The starting design was a 78-residue minibinder that laid its first and third helices along a long, largely hydrophobic helical face of its target, a protein from a gammaproteobacterial type I restriction-modification system.

The target: MISHAVTKGLNPDAPMKDSGVEWLGEVPEHWEVGRVGYYGQVLNGSTPSKANLSYWHPKEVAWLSSGEVNQYYIESPTDYISYKALKECSVTLLPVGTLVMGMIGQGKTRGTSAVTKIEATINQNLAAVIPNENLYSNYAHLFFQAAYKELREDARGGNQAALNCEIIRDFKITIPPINEQKAIFIEVNKISDKFDILMIKAEQAIQLMQERRTALISAAVTGKIDVRGWRVPD

The starting binder: RFFFEFLEDEFREFAAFLEFLLFRANGGDPEAVEEFREEFRRRRRRDFKDSDEFFEMLEELLEDFLEFSDRRLRRRLR

Backbone model:
Amino acid sequence: MISHAVTKGLNPDAPMKDSGVEWLGEVPEHWEVGRVGYYGQVLNGSTPSKANLSYWHPKEVAWLSSGEVNQYYIESPTDYISYKALKECSVTLLPVGTLVMGMIGQGKTRGTSAVTKIEATINQNLAAVIPNENLYSNYAHLFFQAAYKELREDARGGNQAALNCEIIRDFKITIPPINEQKAIFIEVNKISDKFDILMIKAEQAIQLMQERRTALISAAVTGKIDVRGWRVPD
Amino acid sequence: RFFFEFLEDEFREFAAFLEFLLFRANGGDPEAVEEFREEFRRRRRRDFKDSDEFFEMLEELLEDFLEFSDRRLRRRLR
């Protein structure tokens, strides 16, 4: 679904073109395909000196570390820095709607991304993509979810040891018109929510059937009821 | 059919999830899964005009799955 939405779009009748990127295949003719750096500013963060307590108190500005990218939306940071640190250190205050990506690690964090719902700064292990007017951050997030494997592979098909801002900036992204980016995000979420509802329904119904069966077995073992003639009323 | 191709992987995941639930509910019996597959294998490859029709079909499949599961679970009591 996500991969199809960010490469083929929602219109099955759209004329198609070769994207020029092997893993993207064909994309709608009216879409752009270009470097992330053409559609947003890519930068990394830093860690203010921990020895300078005035950088860490008072707790004034959100400061994100790699763990926060495991949240779909970043709303509640675990660390803060002072306005003094913001002024004196090499940290950039990122606007709401910035895409943040993990650059380092052998686990799942490398290539994992999230969208900020707060203003924040980031540490040196994170990259930020600040979208321009032609990129919707929630669409970019869907795209990077679909691109997760490609972000983690090097040119020989092995794992990248680390991502960096130059790799992210040069990475090819599909760019629908902005209204289609928003429509893709809405439709993907609508479909995902409907699947979640159906899965919950199925699991709850089976669990109820198992509980009812366990109660019938228990009653039959103790001689309380005869189940040999029982029929489902439904 | 174009909406089915768009959602084909999600349909497979949903079907696999139902099979897992059936497998678990029958004490890990793979025959329960095979019987379900045999009875309902024709539910794929339908034309749909939009996602609402697709989800109507999935709700029908879920209802059929639950009826099948209830019959199989009751069969063990006999």

The binder's Phe14, Phe54, Phe55 and Leu58 gathered around the target's Phe195, while its Phe2 and Phe6 reached the target's N-terminal segment. All structures and binding outcomes here were computed, not measured.

The first step combined Glu10Phe, in helix 1, with Leu21Phe, further along it. I'd call the pair neutral for predicted binding. Phe10 gave up a hydrogen bond to the backbone of the target's Met1 but reached its Ile191, while Phe21 traded the target's Ala202 and Glu203 for Met209 and Gln210. Gains and losses may have cancelled, and the start remained the working design.

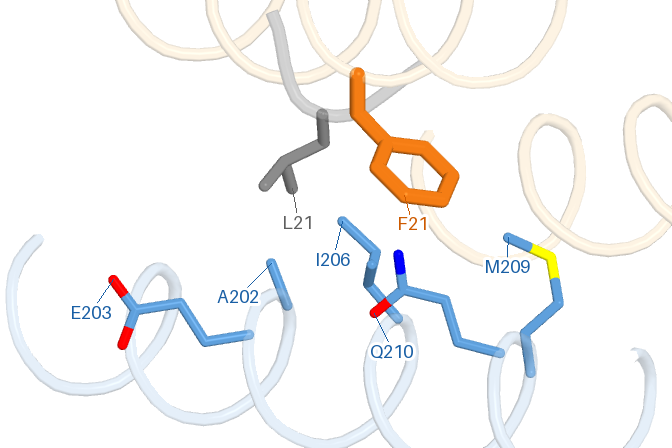
Leu21Phe beside the target's Ala202, Glu203, Ile206, Met209 and Gln210, with the old side chain gray, the new one orange and target residues blue. In every panel, a dashed line is a polar contact in that particular model; the description keeps to bonds found in a majority of the models.

Glu59Arg and Leu62Phe, both in helix 3, sharply weakened predicted binding and were dropped. Glu59 had only grazed the target's Leu198, and Leu62 had rested on its Ala202. The variant could not be placed reliably, so crowding by the new ring is only a guess.

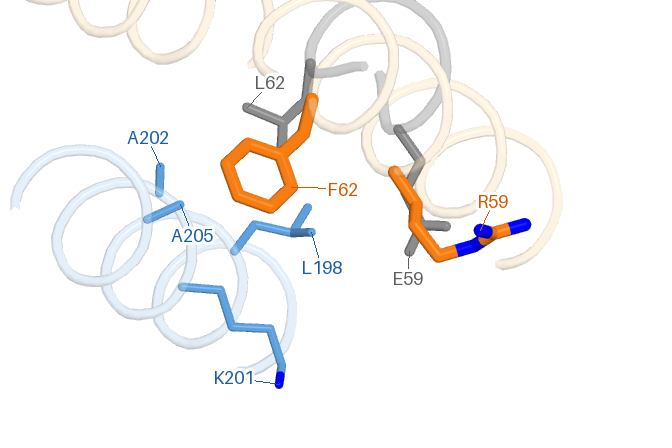
Leu62Phe and Glu59Arg near the target's Leu198, Lys201, Ala202 and Ala205.

Predicted binding after Phe6Ile and Leu66Met was weaker, and neither was kept. Ile6 retained the target's Met1 and His4 but lost Ala5 and Leu10. In helix 3, Met66 lost the target's Ile206, which branched leucine had perhaps fitted better.

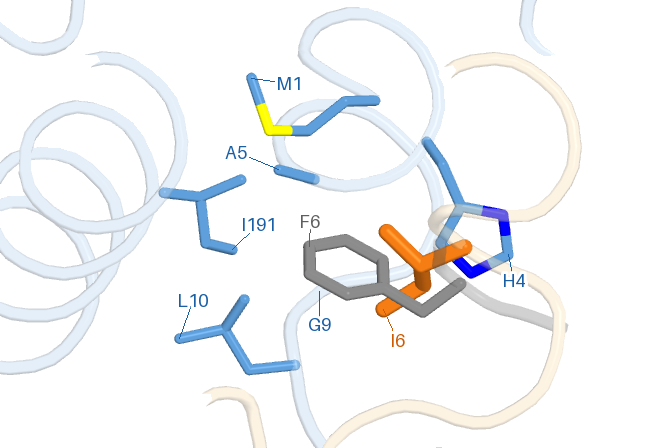
Phe6Ile with the target's Met1, His4, Ala5 and Leu10.

The Phe54Met and Arg76Trp variant was predicted to engage the target less strongly than the working design, which stood. Met54 still met the target's Phe195, though without an aromatic ring. Trp76 removed a like-charge pairing with the target's Arg213 but found no lasting partner.

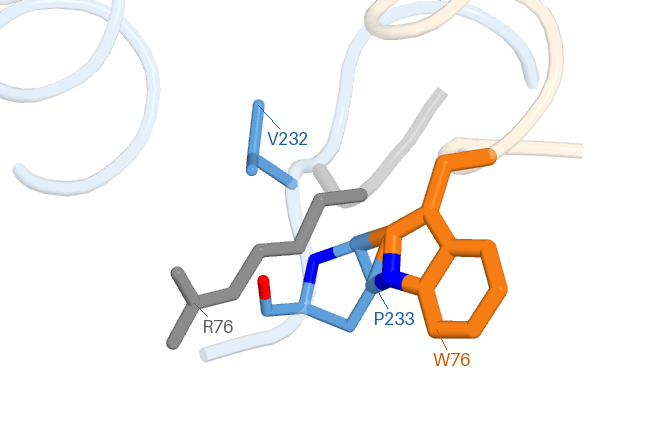
Arg76Trp near the target's Val232 and Pro233, with the old binder overlaid on the new pose.

With Arg24Ile and Leu66Asp present, the modelled hold loosened, so both were discarded. Position 24 stayed peripheral. Leu66 had covered the target's Ala205, Ile206 and Met209, whereas Asp66 merely brushed Ala205 and Arg212. A short carboxylate probably suited that greasy patch poorly.

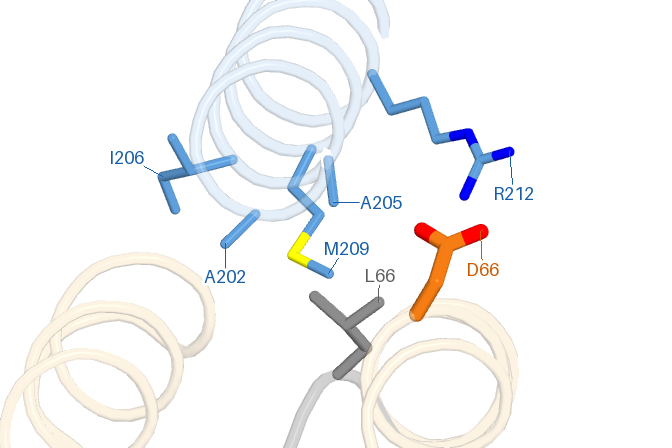
Leu66Asp among the target's Ala205, Ile206, Met209 and Arg212.

Next came Asn26Thr and Ser69Ala. I'd call them a predicted winner, and they entered the working design. Position 26 made no steady contact either way, and Ala69, like the serine, only skimmed the target's Ile206 and Met209. The binder's Leu62 did gain the target's Lys201. Alanine may have steadied helix 3, but the contacts explain little.

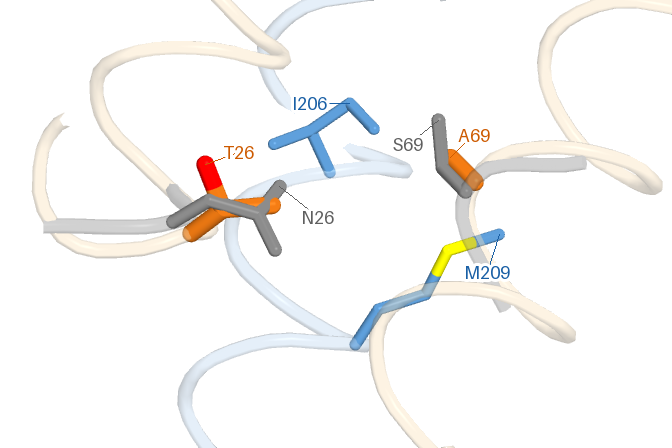
Ser69Ala and Asn26Thr, with the target's Ile206 and Met209.

Arg1Tyr and Phe6Met strengthened predicted binding and were carried forward too. Position 1 stayed off the target. Met6 touched less than the ring had, keeping the target's Met1 and His4, but formed a backbone-to-backbone hydrogen bond with Met1. The binder's Phe2 and Phe3 gained the target's Lys8 and Pro12, respectively. Isoleucine had shed similar contacts, so a flexible, unbranched chain perhaps let this end settle better.

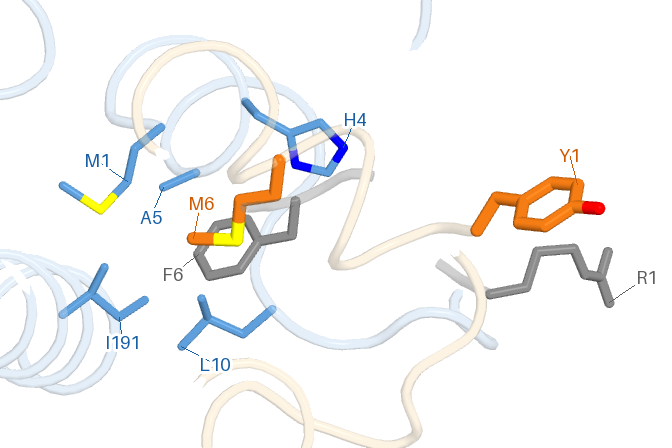
Phe6Met and Arg1Tyr, with the target's Met1, His4, Ala5, Leu10 and Ile191.

After Ala25Asn and Asp52Glu, computed binding was far weaker, and the working design stayed. Position 25 moved from the target's Gln210 to Ile206. Asp52 had formed salt bridges with the target's Lys190 and Lys194, and Glu52 lost them despite its identical charge, suggesting that reach mattered.

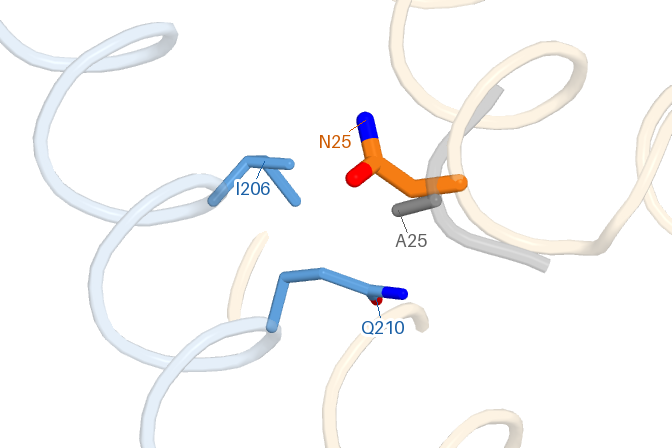
Ala25Asn beside the target's Ile206 and Gln210.

The Leu18Tyr and Asp70Glu variant bound less strongly in the prediction and was set aside. Tyr18 reached the target's Ala202 and Ile206, and Glu70 formed a salt bridge with its Arg212. Yet the binder's Leu7, Leu21 and Leu58 each lost a hydrophobic partner, so the additions may have disturbed the existing fit.

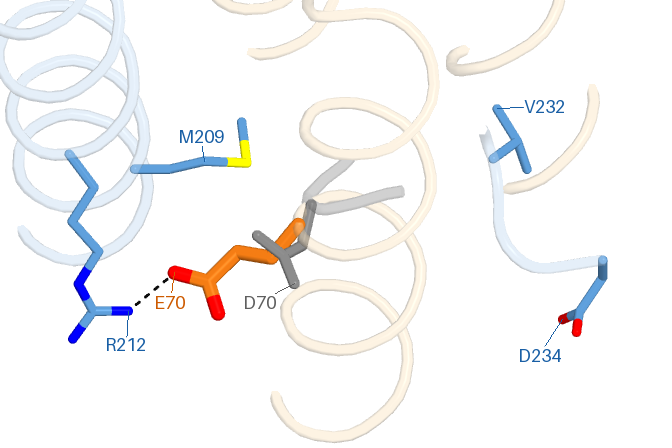
Asp70Glu with the target's Met209, Arg212, Val232 and Asp234.

Given Phe55Trp and Leu62Gly, the predicted hold slackened greatly, and neither stayed. Trp55 kept the phenylalanine's partners, the target's Ile191, Lys194, Phe195 and Leu198. Gly62 abandoned the target's Leu198, Lys201 and Ala202. Glycine strips away packing and tends to destabilize helices, making it the likelier culprit.

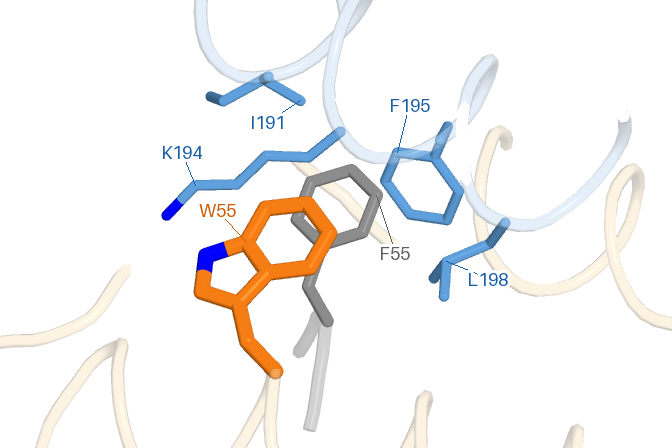
Phe55Trp against the target's Ile191, Lys194, Phe195 and Leu198.

I'd call the next step, Phe17Leu with Arg24Gly, a heavy loser for predicted binding, and it was rejected. Leu17 still touched the target's Met199 and Glu203, but Gly24 lost a light contact with Glu203. The pose shifted, and the binder's Glu10 lost its hydrogen bond to the target's Met1. A smaller side chain and a floppier helix could both have contributed.

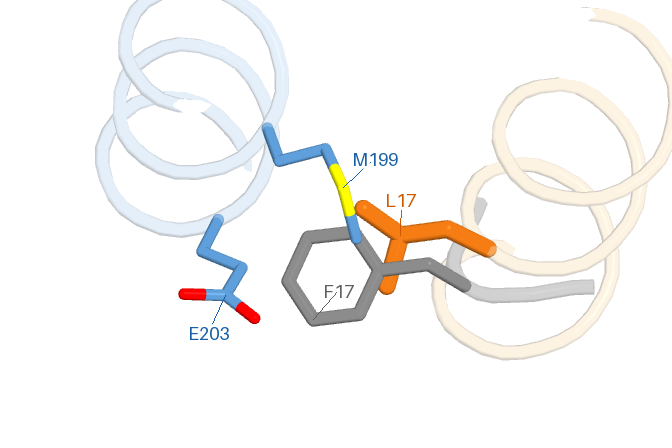
Phe17Leu beside the target's Met199 and Glu203.

Tyr1Ser and Glu5Asp strengthened modelled binding and joined the working design. Position 1 remained free, and Asp5, like the glutamate, only grazed the target's His4. Far away, the binder's Asp70 regained a salt bridge with the target's Arg212, although Arg74 also approached that positive charge. The local contacts don't explain the gain.

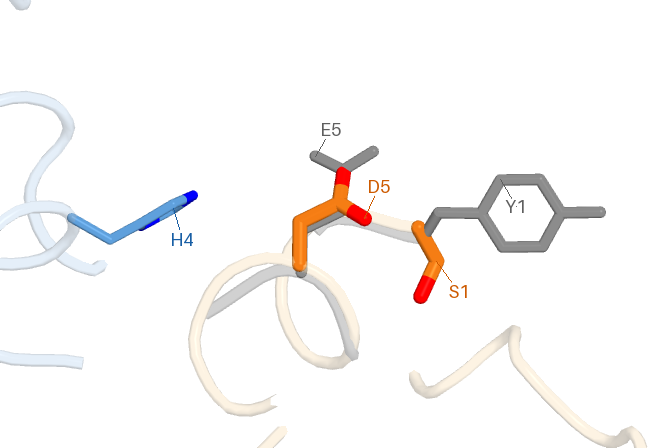
Glu5Asp and Tyr1Ser, with the target's His4.

Binding after Phe17Met and Leu62Met was predicted to be weaker, so the working design held. Met17 kept the target's Met199 but lost Glu203, while Met62 retained all of leucine's partners. Flexible chains may have filled these sites less snugly.

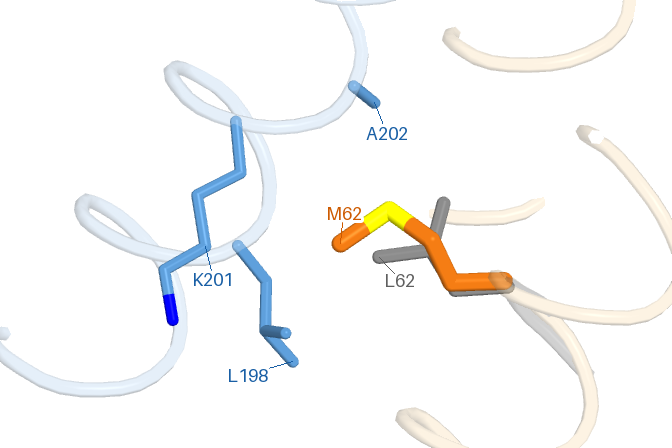
Leu62Met against the target's Leu198, Lys201 and Ala202.

The Phe2Ser and Arg43Tyr variant was expected to engage less strongly and was passed over. Position 43, in a loop, stayed clear of the target. Phe2 had nestled among the target's His4, Lys8, Leu10, Asn11 and Pro12, whereas Ser2 scarcely reached Pro12. Losing that ring was the probable cost.

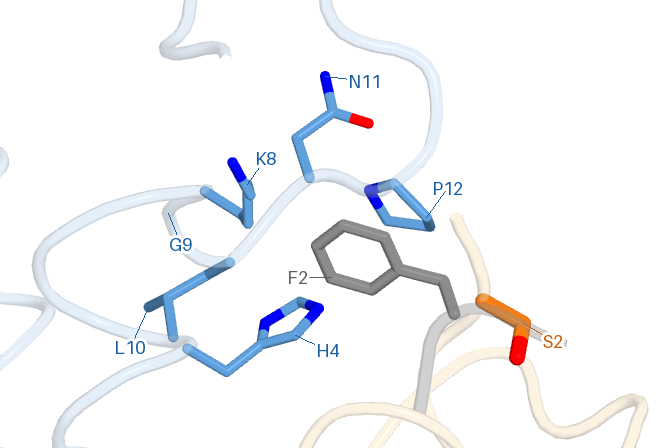
Phe2Ser near the target's His4, Lys8, Leu10, Asn11 and Pro12.

With Leu7Glu and Leu62Gln in place, the computed hold loosened drastically, and both were dropped. Glu7 lost leucine's contacts with the target's Met1 and Ile191. Gln62 hydrogen-bonded to the backbone of the target's Leu198 but left Lys201. That bond apparently could not repay putting polar groups on hydrophobic surfaces.

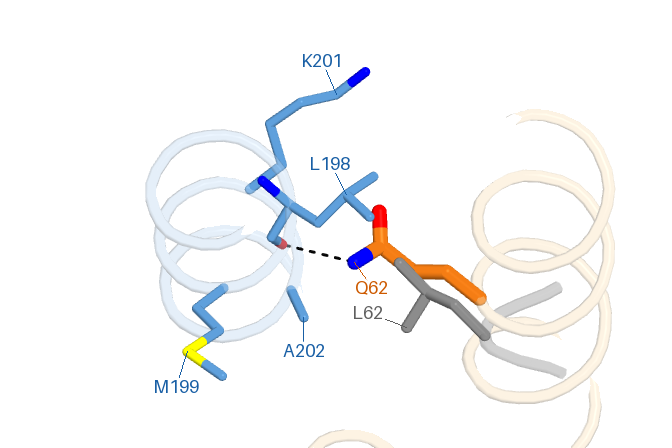
Leu62Gln with the target's Leu198, Met199, Lys201 and Ala202.

Then came Glu10Asp and Leu73Phe, which I'd call a predicted loser, and neither was adopted. Asp10 kept the hydrogen bond to the target's Met1 but no longer lay against that residue, presumably being too short. Phe73 added the target's Gln210 alongside Met209, while the binder's Asp70 lost its salt bridge.

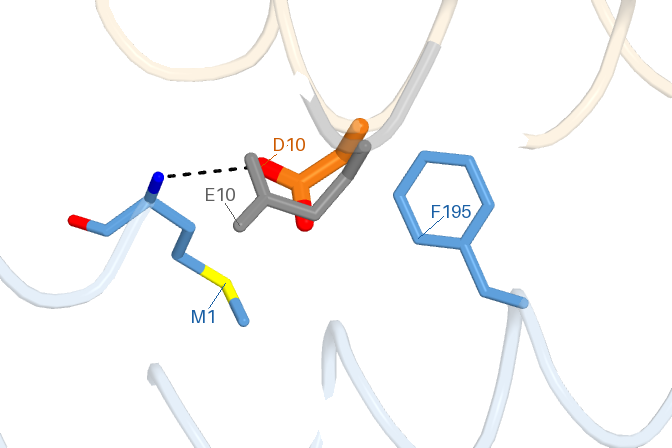
Glu10Asp beside the target's Met1 and Phe195.

Glu10Lys and Asp70Gln weakened predicted binding and were also left out. Lys10 still lay against the target's Met1 and Phe195 but lost the hydrogen bond. Neutral Gln70 kept the target's Met209 without bridging to Arg212. Either lost interaction could have mattered.

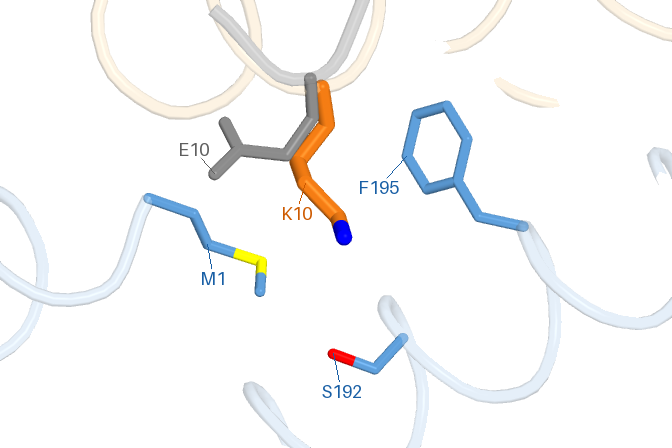
Glu10Lys with the target's Met1, Ser192 and Phe195.

Modelled binding after Phe2Ser and Phe17Val was far weaker, leaving the working design unchanged. Ser2 made no steady contact, and Val17 kept the target's Met199 but lost Glu203. The drop exceeded that of the earlier Phe2Ser pairing, suggesting that small, beta-branched valine added its own cost.

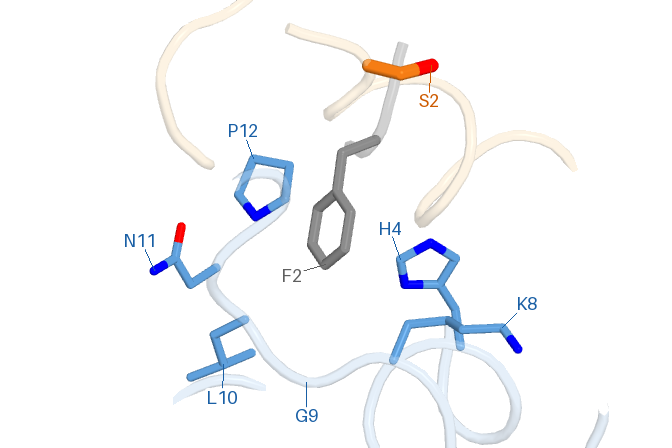
Phe2Ser with the target's His4, Lys8, Leu10, Asn11 and Pro12.

The best design overall carried Arg1Ser, Glu5Asp, Phe6Met, Asn26Thr and Ser69Ala. It was predicted to bind far better than the start, with a confidently modelled interface.

Its sequence: SFFFDMLEDEFREFAAFLEFLLFRATGGDPEAVEEFREEFRRRRRRDFKDSDEFFEMLEELLEDFLEFADRRLRRRLR

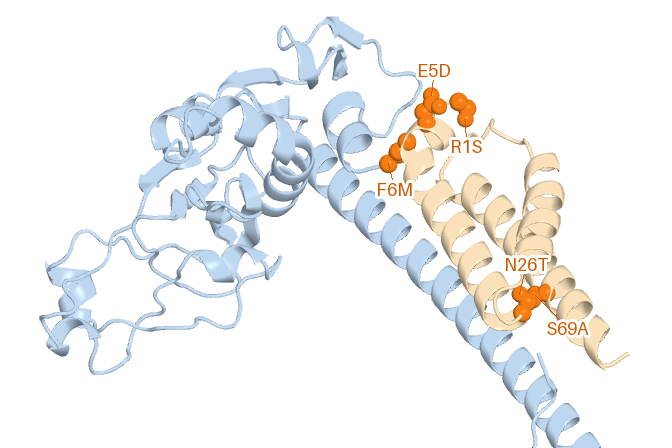
The whole final complex, target pale blue and binder pale orange, with side chains that differ from the start as orange spheres.

So what does this target want? The predictions favor a continuous hydrophobic strip, with the binder's Phe14, Phe54, Phe55 and Leu58 around the target's Phe195, Phe17 on its Met199, and Leu21, Leu62, Phe65 and Leu66 covering its Leu198 to Met209. Against the target's N-terminal segment, they favor an aromatic ring at binder position 2, flexible methionine at 6 and leucine at 7. Glutamate suited position 10, though phenylalanine was tolerated alongside Leu21Phe. Aspartates at 52 and 70 paired with the target's Lys190, Lys194 and Arg212, and small alanines suited 25 and 69.

The predictions argue against polar residues in the hydrophobic strip, glycine within the helices and shrinking Phe2 or Phe17. Every replacement of Leu62 also came with weaker predicted binding. Because mutations came in pairs, these preferences remain inferences, and an added contact alone never guaranteed a better prediction.